# A helical minibinder against a Xanthomonadaceae tail assembly chaperone

The binder covers a mostly helical surface of this tail assembly chaperone, where nonpolar side chains and a tryptophan lie among charged residues, with an arginine-bearing loop to one side.

Target sequence: MNTTAMAKAKRKLRTRDVNLEVRKLVDPDTGEMIGALVPAHQVDQRSLRERKFGTGKLLRATLRQDRNPMFYRKAHVLSGWLADNVEAFTGLSQHDALKKLQELSGIGCEAVEYDLPGIGKLTRTEAESLNFADMDEGRWSELWDGGTGDGGWIGWLRREVFGGLAAESREAVELIIQKPREGA

Starting binder sequence: LREELAEIGEEIEAAKQAIRDTKRVLKTAGGGHKKHLKMLIEVEKQDLRDLQQEYRNLKRFIEEEEARQ

The two are predicted to dock like this:
Amino acid sequence: MNTTAMAKAKRKLRTRDVNLEVRKLVDPDTGEMIGALVPAHQVDQRSLRERKFGTGKLLRATLRQDRNPMFYRKAHVLSGWLADNVEAFTGLSQHDALKKLQELSGIGCEAVEYDLPGIGKLTRTEAESLNFADMDEGRWSELWDGGTGDGGWIGWLRREVFGGLAAESREAVELIIQKPREGA
Amino acid sequence: LREELAEIGEEIEAAKQAIRDTKRVLKTAGGGHKKHLKMLIEVEKQDLRDLQQEYRNLKRFIEEEEARQ
């Protein structure tokens, strides 16, 4: 087997990501709590074991935070649809329609305090600035439907908006709001 | 790992079905929905491509590990 073929075979062994969870564990030598990366699920543990990555092995890894871009993408489709098809959202940009959804539902909001000269303190509930690219899947799931389907933005829309929709509009939006697959 | 490969295969079939369902609705959709359903199809196609790549990667890993025995 020549050197080029060996290099290709080794690269092929880097075929899937292993999901890791940050945990605090006790160092058996010092008794201190230390940060560790452990397999997130049983399949990840099995993958490491099958690759023979055992205790004491020195590994080099590239890390990134797991996220599900489908939530981000579908949120933008939904907000654009709302802006075109629902009176409360009409005329808004895609971005502003999403902020409106946050404000009307109260989901993904924070209280912001302003001091206004000559008037005093004013507190407003405002849409959070959501960094969709860095938001983890659990947070997305909570915002989307409360994690279980009856809450979140979708639960609010079903209660307050969808009852007034024509059948064609309801059929379209039901496809848009189908929950993205969640990671293992 | 075989269980995970089968799960990804099931997800691939579900993603294909989601695309078919969206295309069916698009055929008769009014102009106010057409743009958004086309956008949704592109999102669903990207999901399918991601799943297919994940499937290929895992399948290749399993086959290469079995060959090393």

The binder has two helices joined by a loop, and the second helix supplies most of the contacts. All structures and outcomes here come from prediction, and no affinity has been measured. Each variant is made from the template, the best design so far, and compared with it.

## L to M at position 37, E to V at position 54

In the second helix, L37 rests against target A172, while E54 has no lasting contact. The variant is predicted to bind about as tightly as the template, which stays. M37 also reaches target I176, V54 touches nothing steadily, and the binder shifts. A flexible nonpolar chain seems acceptable at 37.

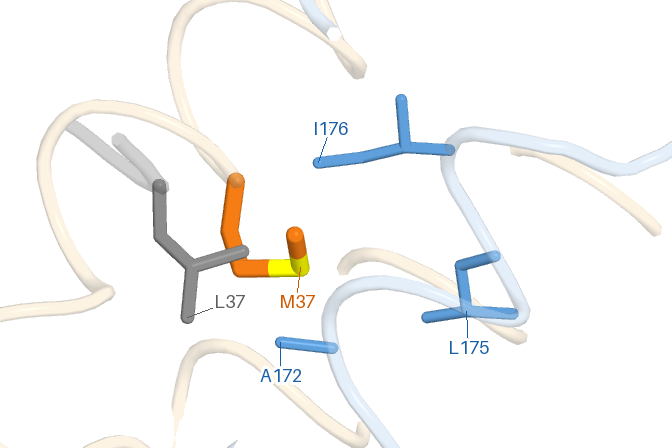
L to M at position 37, with the old side chain gray, the new one orange, and target A172, L175 and I176 blue. Dashes in these pictures mark polar contacts in a single prediction; the text follows the consensus of the predictions, so the two can differ.

## L to Q at position 1, M to Y at position 39

The binder's terminal L1 is clear of the target, and M39 in the second helix leans on target V77. Predicted binding is much weaker, with no reliable placement of the binder. A rigid tyrosine may fit poorly against V77, though the replacements are not tested separately.

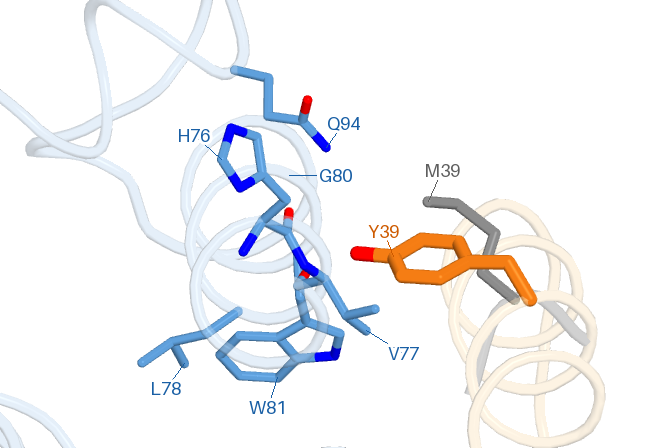
M to Y at position 39, overlaid on the earlier pose, near target V77, G80 and W81.

## L to F at position 37

This replacement alone alters the leucine facing target A172. It is predicted to impair binding severely, and the complex has no dependable pose. Since methionine is tolerated here, the space probably accepts a pliable chain but not a broad ring.

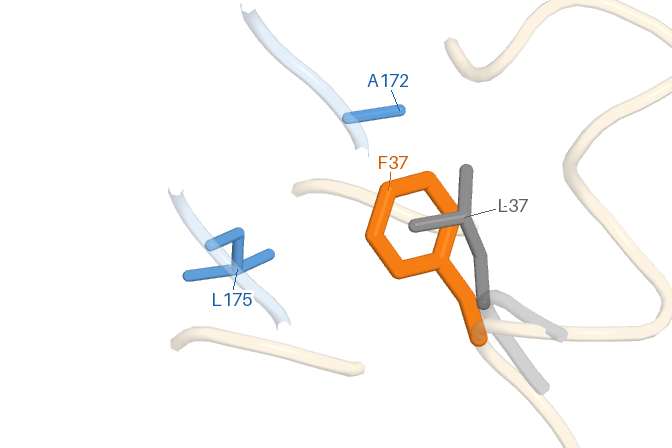
L to F at position 37, beside target A172 and L175.

## K to E at position 35, L to A at position 51

On the second helix, K35 forms a salt bridge with target D84, and L51 lies against target R181. The variant is predicted to bind far more weakly and cannot be placed with confidence. Charge repulsion from D84, lost packing against R181, or both could be responsible.

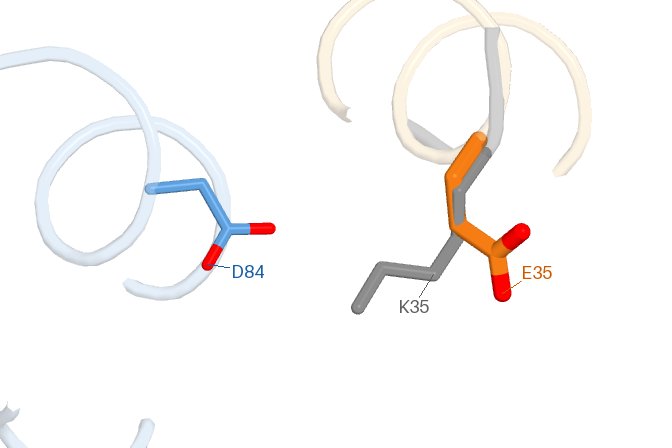
K to E at position 35, overlaid on the earlier pose, beside target D84.

## A to V at position 15, Q to M at position 46

A15 in the first helix makes no steady contact, and Q46 in the second touches target R73. Predicted binding is essentially unchanged, so the template stands. V15 remains free and M46 still meets R73, while the pose moves and binder E11 loses its salt bridge to target R181.

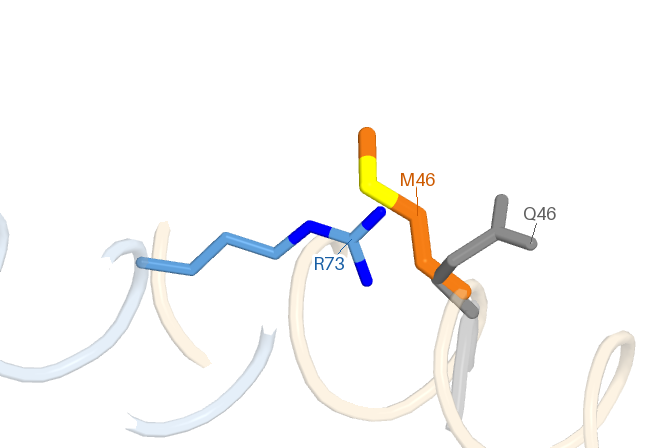
Q to M at position 46, beside target R73.

## E to D at position 11

E11, in the first helix, pairs its charge with target R181. Shortening it is predicted to improve binding, and this variant becomes the template. D11 lies against R181 without the salt bridge. The shorter chain may be easier to accommodate, but the contacts do not explain the gain.

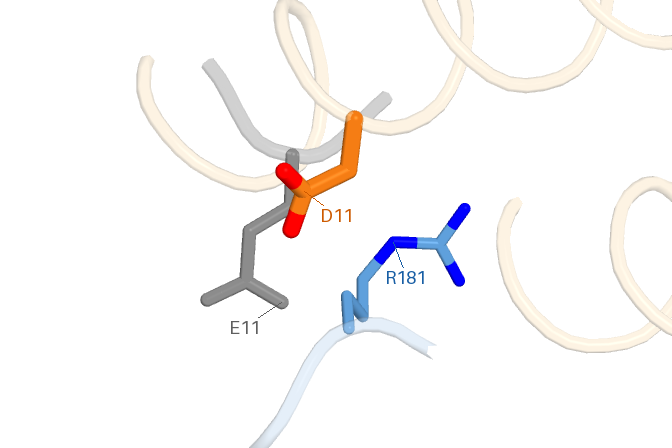
E to D at position 11, beside target R181.

## D to T at position 21, V to I at position 43

D21 in the first helix grazes target L175, and V43 in the second sits against target M70 and R73. The variant is predicted to bind more tightly, and both replacements are carried forward. T21 still only grazes L175, while I43 extends to target K74. Binder H36 stops packing against target D84, and Q46 against R73. Fuller nonpolar packing at 43 could explain the gain, as could removing the charge at 21.

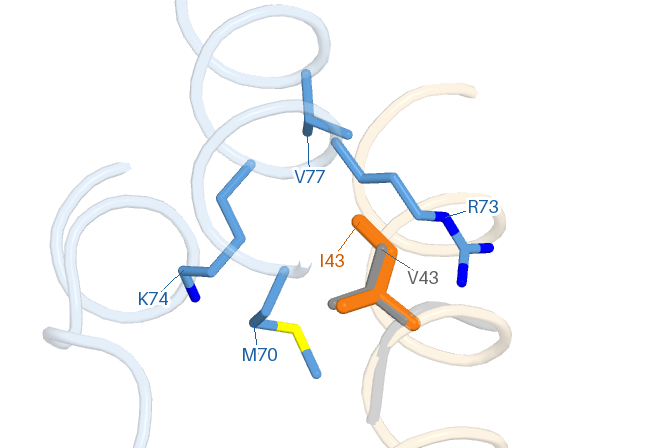
V to I at position 43, with the old binder overlaid on the new pose, near target M70, R73, K74 and V77.

## E to R at position 4

E4, early in the first helix, has no regular partner on the target. Reversing its charge leaves predicted binding about level, and the template is kept. R4 is equally detached, which probably explains the indifference.

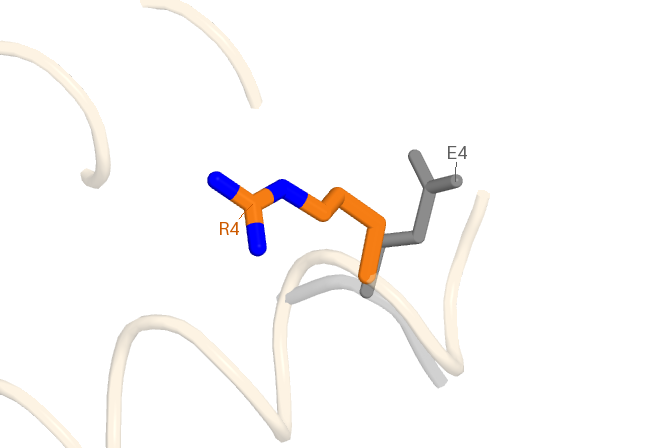
E to R at position 4, with the old binder overlaid on the new pose and no target residue close enough to draw.

## V to K at position 25, H to M at position 36

V25 in the first helix covers target E171 and L175. H36 in the second lies against target G80 and W81 and hydrogen-bonds to D84. Together the replacements are predicted to impair binding greatly. K25 gains a salt bridge with E171 and M36 reaches target V77, but the D84 hydrogen bond disappears. Binder T22 also leaves target L175, and L37 leaves A172. The new contacts apparently cannot offset these losses.

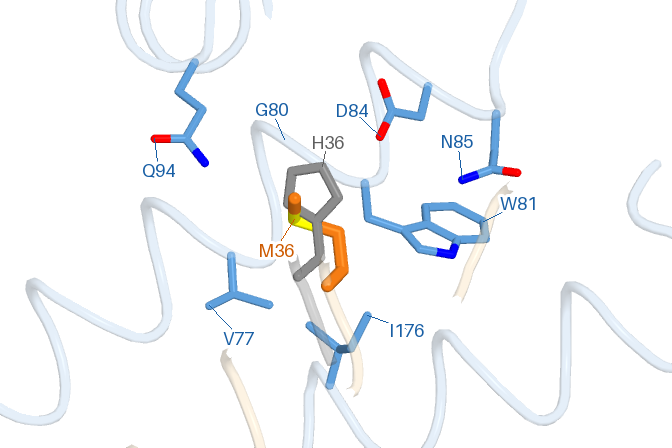
H to M at position 36, near target V77, G80, W81 and D84.

## K to E at position 35, D to V at position 47

In this template K35 only brushes target D84. D47, in the second helix, touches target M70 and forms a salt bridge with R181. Weaker binding is predicted. E35 has no steady contact, and V47 retains only M70. As the binder shifts, its D11 picks up a salt bridge to R181 and its L51 loses that arginine. Either charge change could carry the cost.

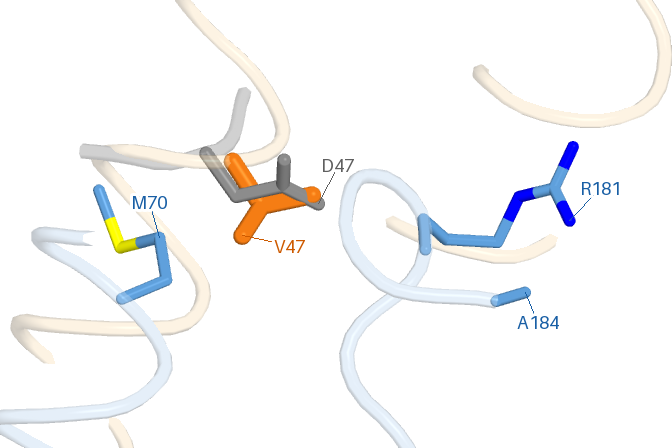
D to V at position 47, near target M70, R181 and A184.

## E to D at position 4, D to A at position 11

Binder E4 is away from the interface, while D11 rests on target R181. The variant is predicted to bind about as well as the template and is not adopted. Neither new residue holds a contact. An acid at 11 therefore seems dispensable, and aspartate's earlier advantage may lie in being smaller than glutamate.

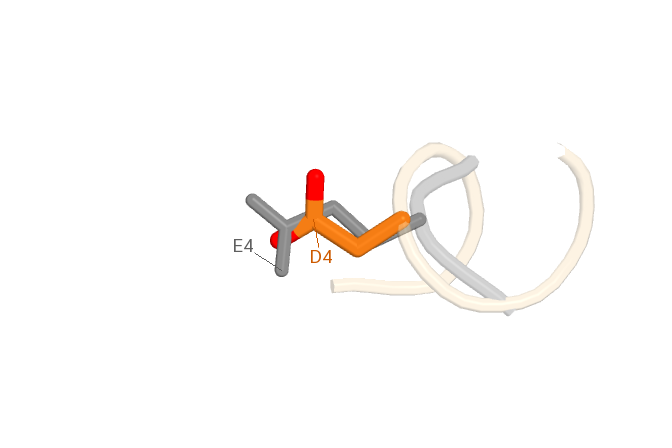
E to D at position 4, with the old binder overlaid on the new pose and no target residue within drawing range.

## V to I at position 25, G to N at position 30

Binder V25 contacts target E171 and L175, and the backbone of G30, in the loop, hydrogen-bonds to target E168. The pair is predicted to impair binding. I25 keeps the same partners, N30 adds packing and a further hydrogen bond with E168, and the pose shifts. The contacts do not account for the decline, though extra bulk at either position might strain the fit.

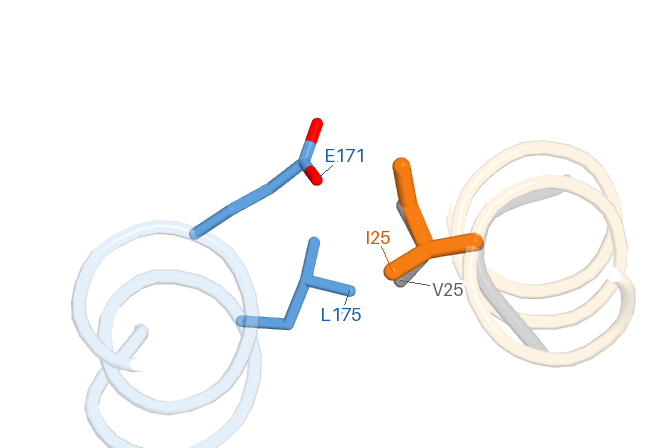
V to I at position 25, beside target E171 and L175.

## G to L at position 32, L to S at position 58

Loop residue G32 hydrogen-bonds through its backbone to target N85, and L58 in the second helix is off the interface. Predicted binding hardly changes, and the template remains. L32 preserves the bond despite a shifted pose, and S58 stays free. A backbone interaction can evidently survive an added side chain here.

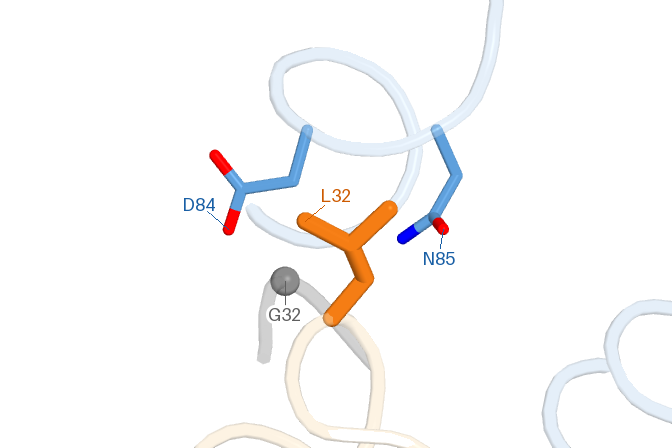
G to L at position 32, beside target D84 and N85.

## D to F at position 50

D50, in the second helix, has only glancing contact with target R64 and R181. The variant is predicted to bind comparably, so it is set aside. F50 merely skims R181, while binder Q46 gains a hydrogen bond to target R73. Position 50 is probably too peripheral for a ring to help.

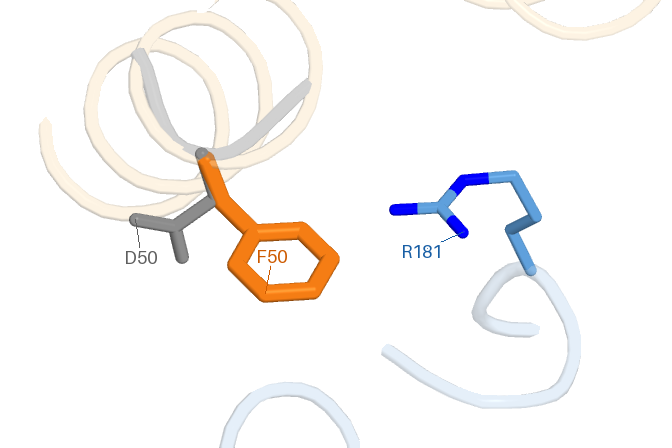
D to F at position 50, with the old binder overlaid on the new pose, near target R181.

## H to F at position 36, D to H at position 47

Binder H36 meets target G80 and W81 and hydrogen-bonds to D84, while D47 touches target M70 and pairs with R181. This variant is predicted to bind more weakly. F36 spreads across V77, G80, W81 and D84 but cannot form the hydrogen bond, and H47 keeps only M70. The pose moves, with binder D11 again bridging to R181 and L51 losing it. Broader packing seems a poor exchange for these polar interactions, though neither replacement is isolated.

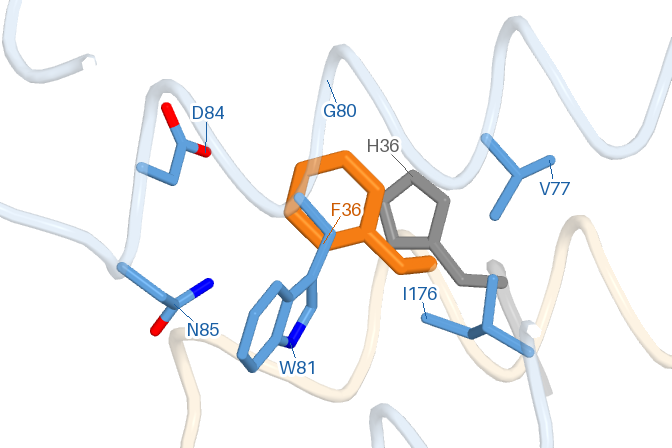
H to F at position 36, near target V77, G80, W81 and D84.

## L to F at position 37, L to I at position 51

Binder L37 faces target A172, and L51 faces target R181. The replacements are predicted to impair binding sharply, leaving no trustworthy pose. F37 has this effect by itself on the starting design, so little can be inferred about I51.

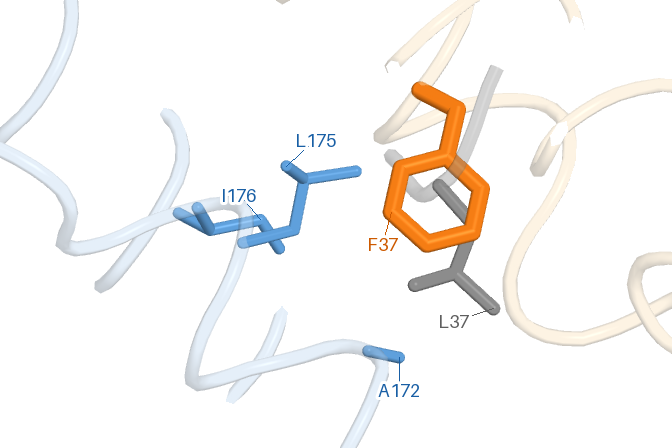
L to F at position 37, near target A172, L175 and I176.

## I to E at position 43

Binder I43 nestles against target M70, R73 and K74. With glutamate there, predicted binding is much weaker. E43 forms a salt bridge with R73 and still touches M70, but loses K74. The binder shifts, and its G32 loses the bond to target N85. Despite the nearby positive charges, this site appears to prefer a nonpolar group against methionine and the hydrocarbon stems of arginine and lysine.

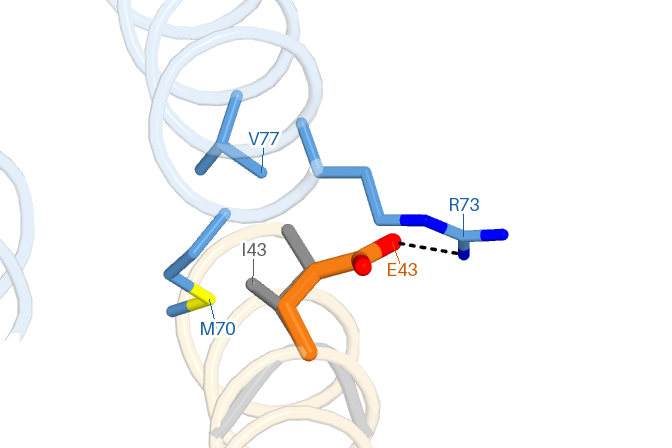
I to E at position 43, with the old binder overlaid on the new pose, near target M70, R73 and V77.

## T to I at position 22, E to Y at position 44

T22 in the first helix contacts target L175, while E44 in the second has no stable partner. The variant is predicted to bind more tightly and becomes the template. I22 only grazes L175, whereas Y44 lies against target M70 and hydrogen-bonds to K74. Tyrosine's ring and hydroxyl suit this mixed surface and plausibly contribute, but the gain belongs to the pair.

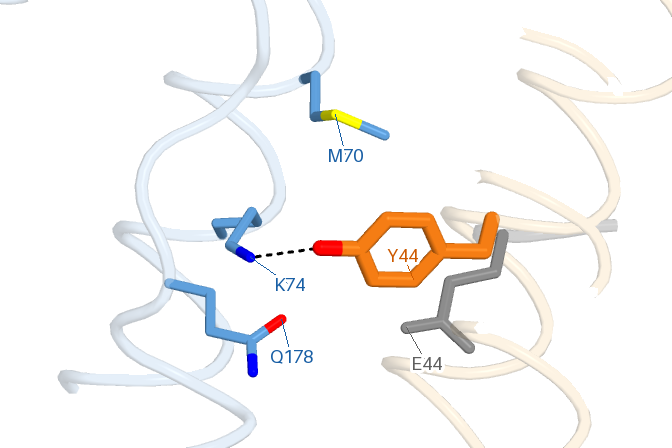
E to Y at position 44, near target M70, K74 and Q178.

## The final design and what the target favors

The best design carries E to D at position 11, D to T at 21, T to I at 22, V to I at 43 and E to Y at 44. It is predicted to bind far more tightly than the starting binder, with a confidently modelled interface.

Final binder sequence: LREELAEIGEDIEAAKQAIRTIKRVLKTAGGGHKKHLKMLIEIYKQDLRDLQQEYRNLKRFIEEEEARQ

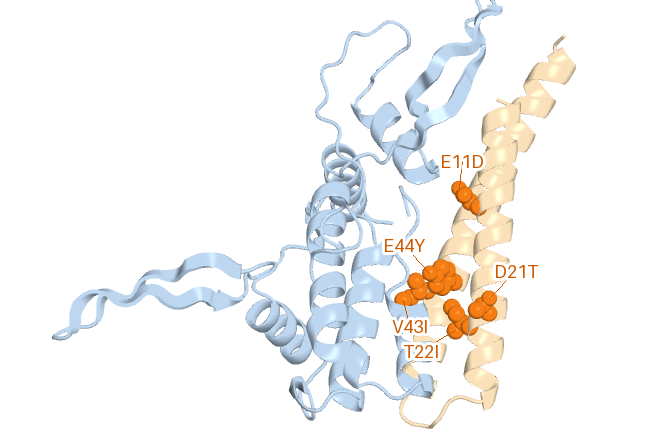
The final complex, with the target pale blue, the binder pale orange, and side chains that differ from the start as orange spheres.

The predictions favor nonpolar packing along the binder's second helix: leucine or methionine at 37 against target A172, M39 against V77, and isoleucine at 43 against M70, R73 and K74. Binder Y44 extends this patch with a ring and a hydrogen bond, and V25 and the untested L40 cover target L175.

Polar interactions frame that packing. Binder H36 and K35 engage target D84, while D47, supported by L51 and a short residue at 11, engages target R181. The case for keeping 25, 35, 36, 39, 47 and 51 rests on paired replacements. In the loop, the backbone at 30 and 32 bonds to target E168 and N85, and the untested H33 bonds to W81 and S169.

The predictions argue most directly against phenylalanine at 37 and glutamate at 43, and less directly against giving up the polar groups at 36 and 47. They favor preserving this fit over adding contacts, since even a new salt bridge can accompany much weaker predicted binding.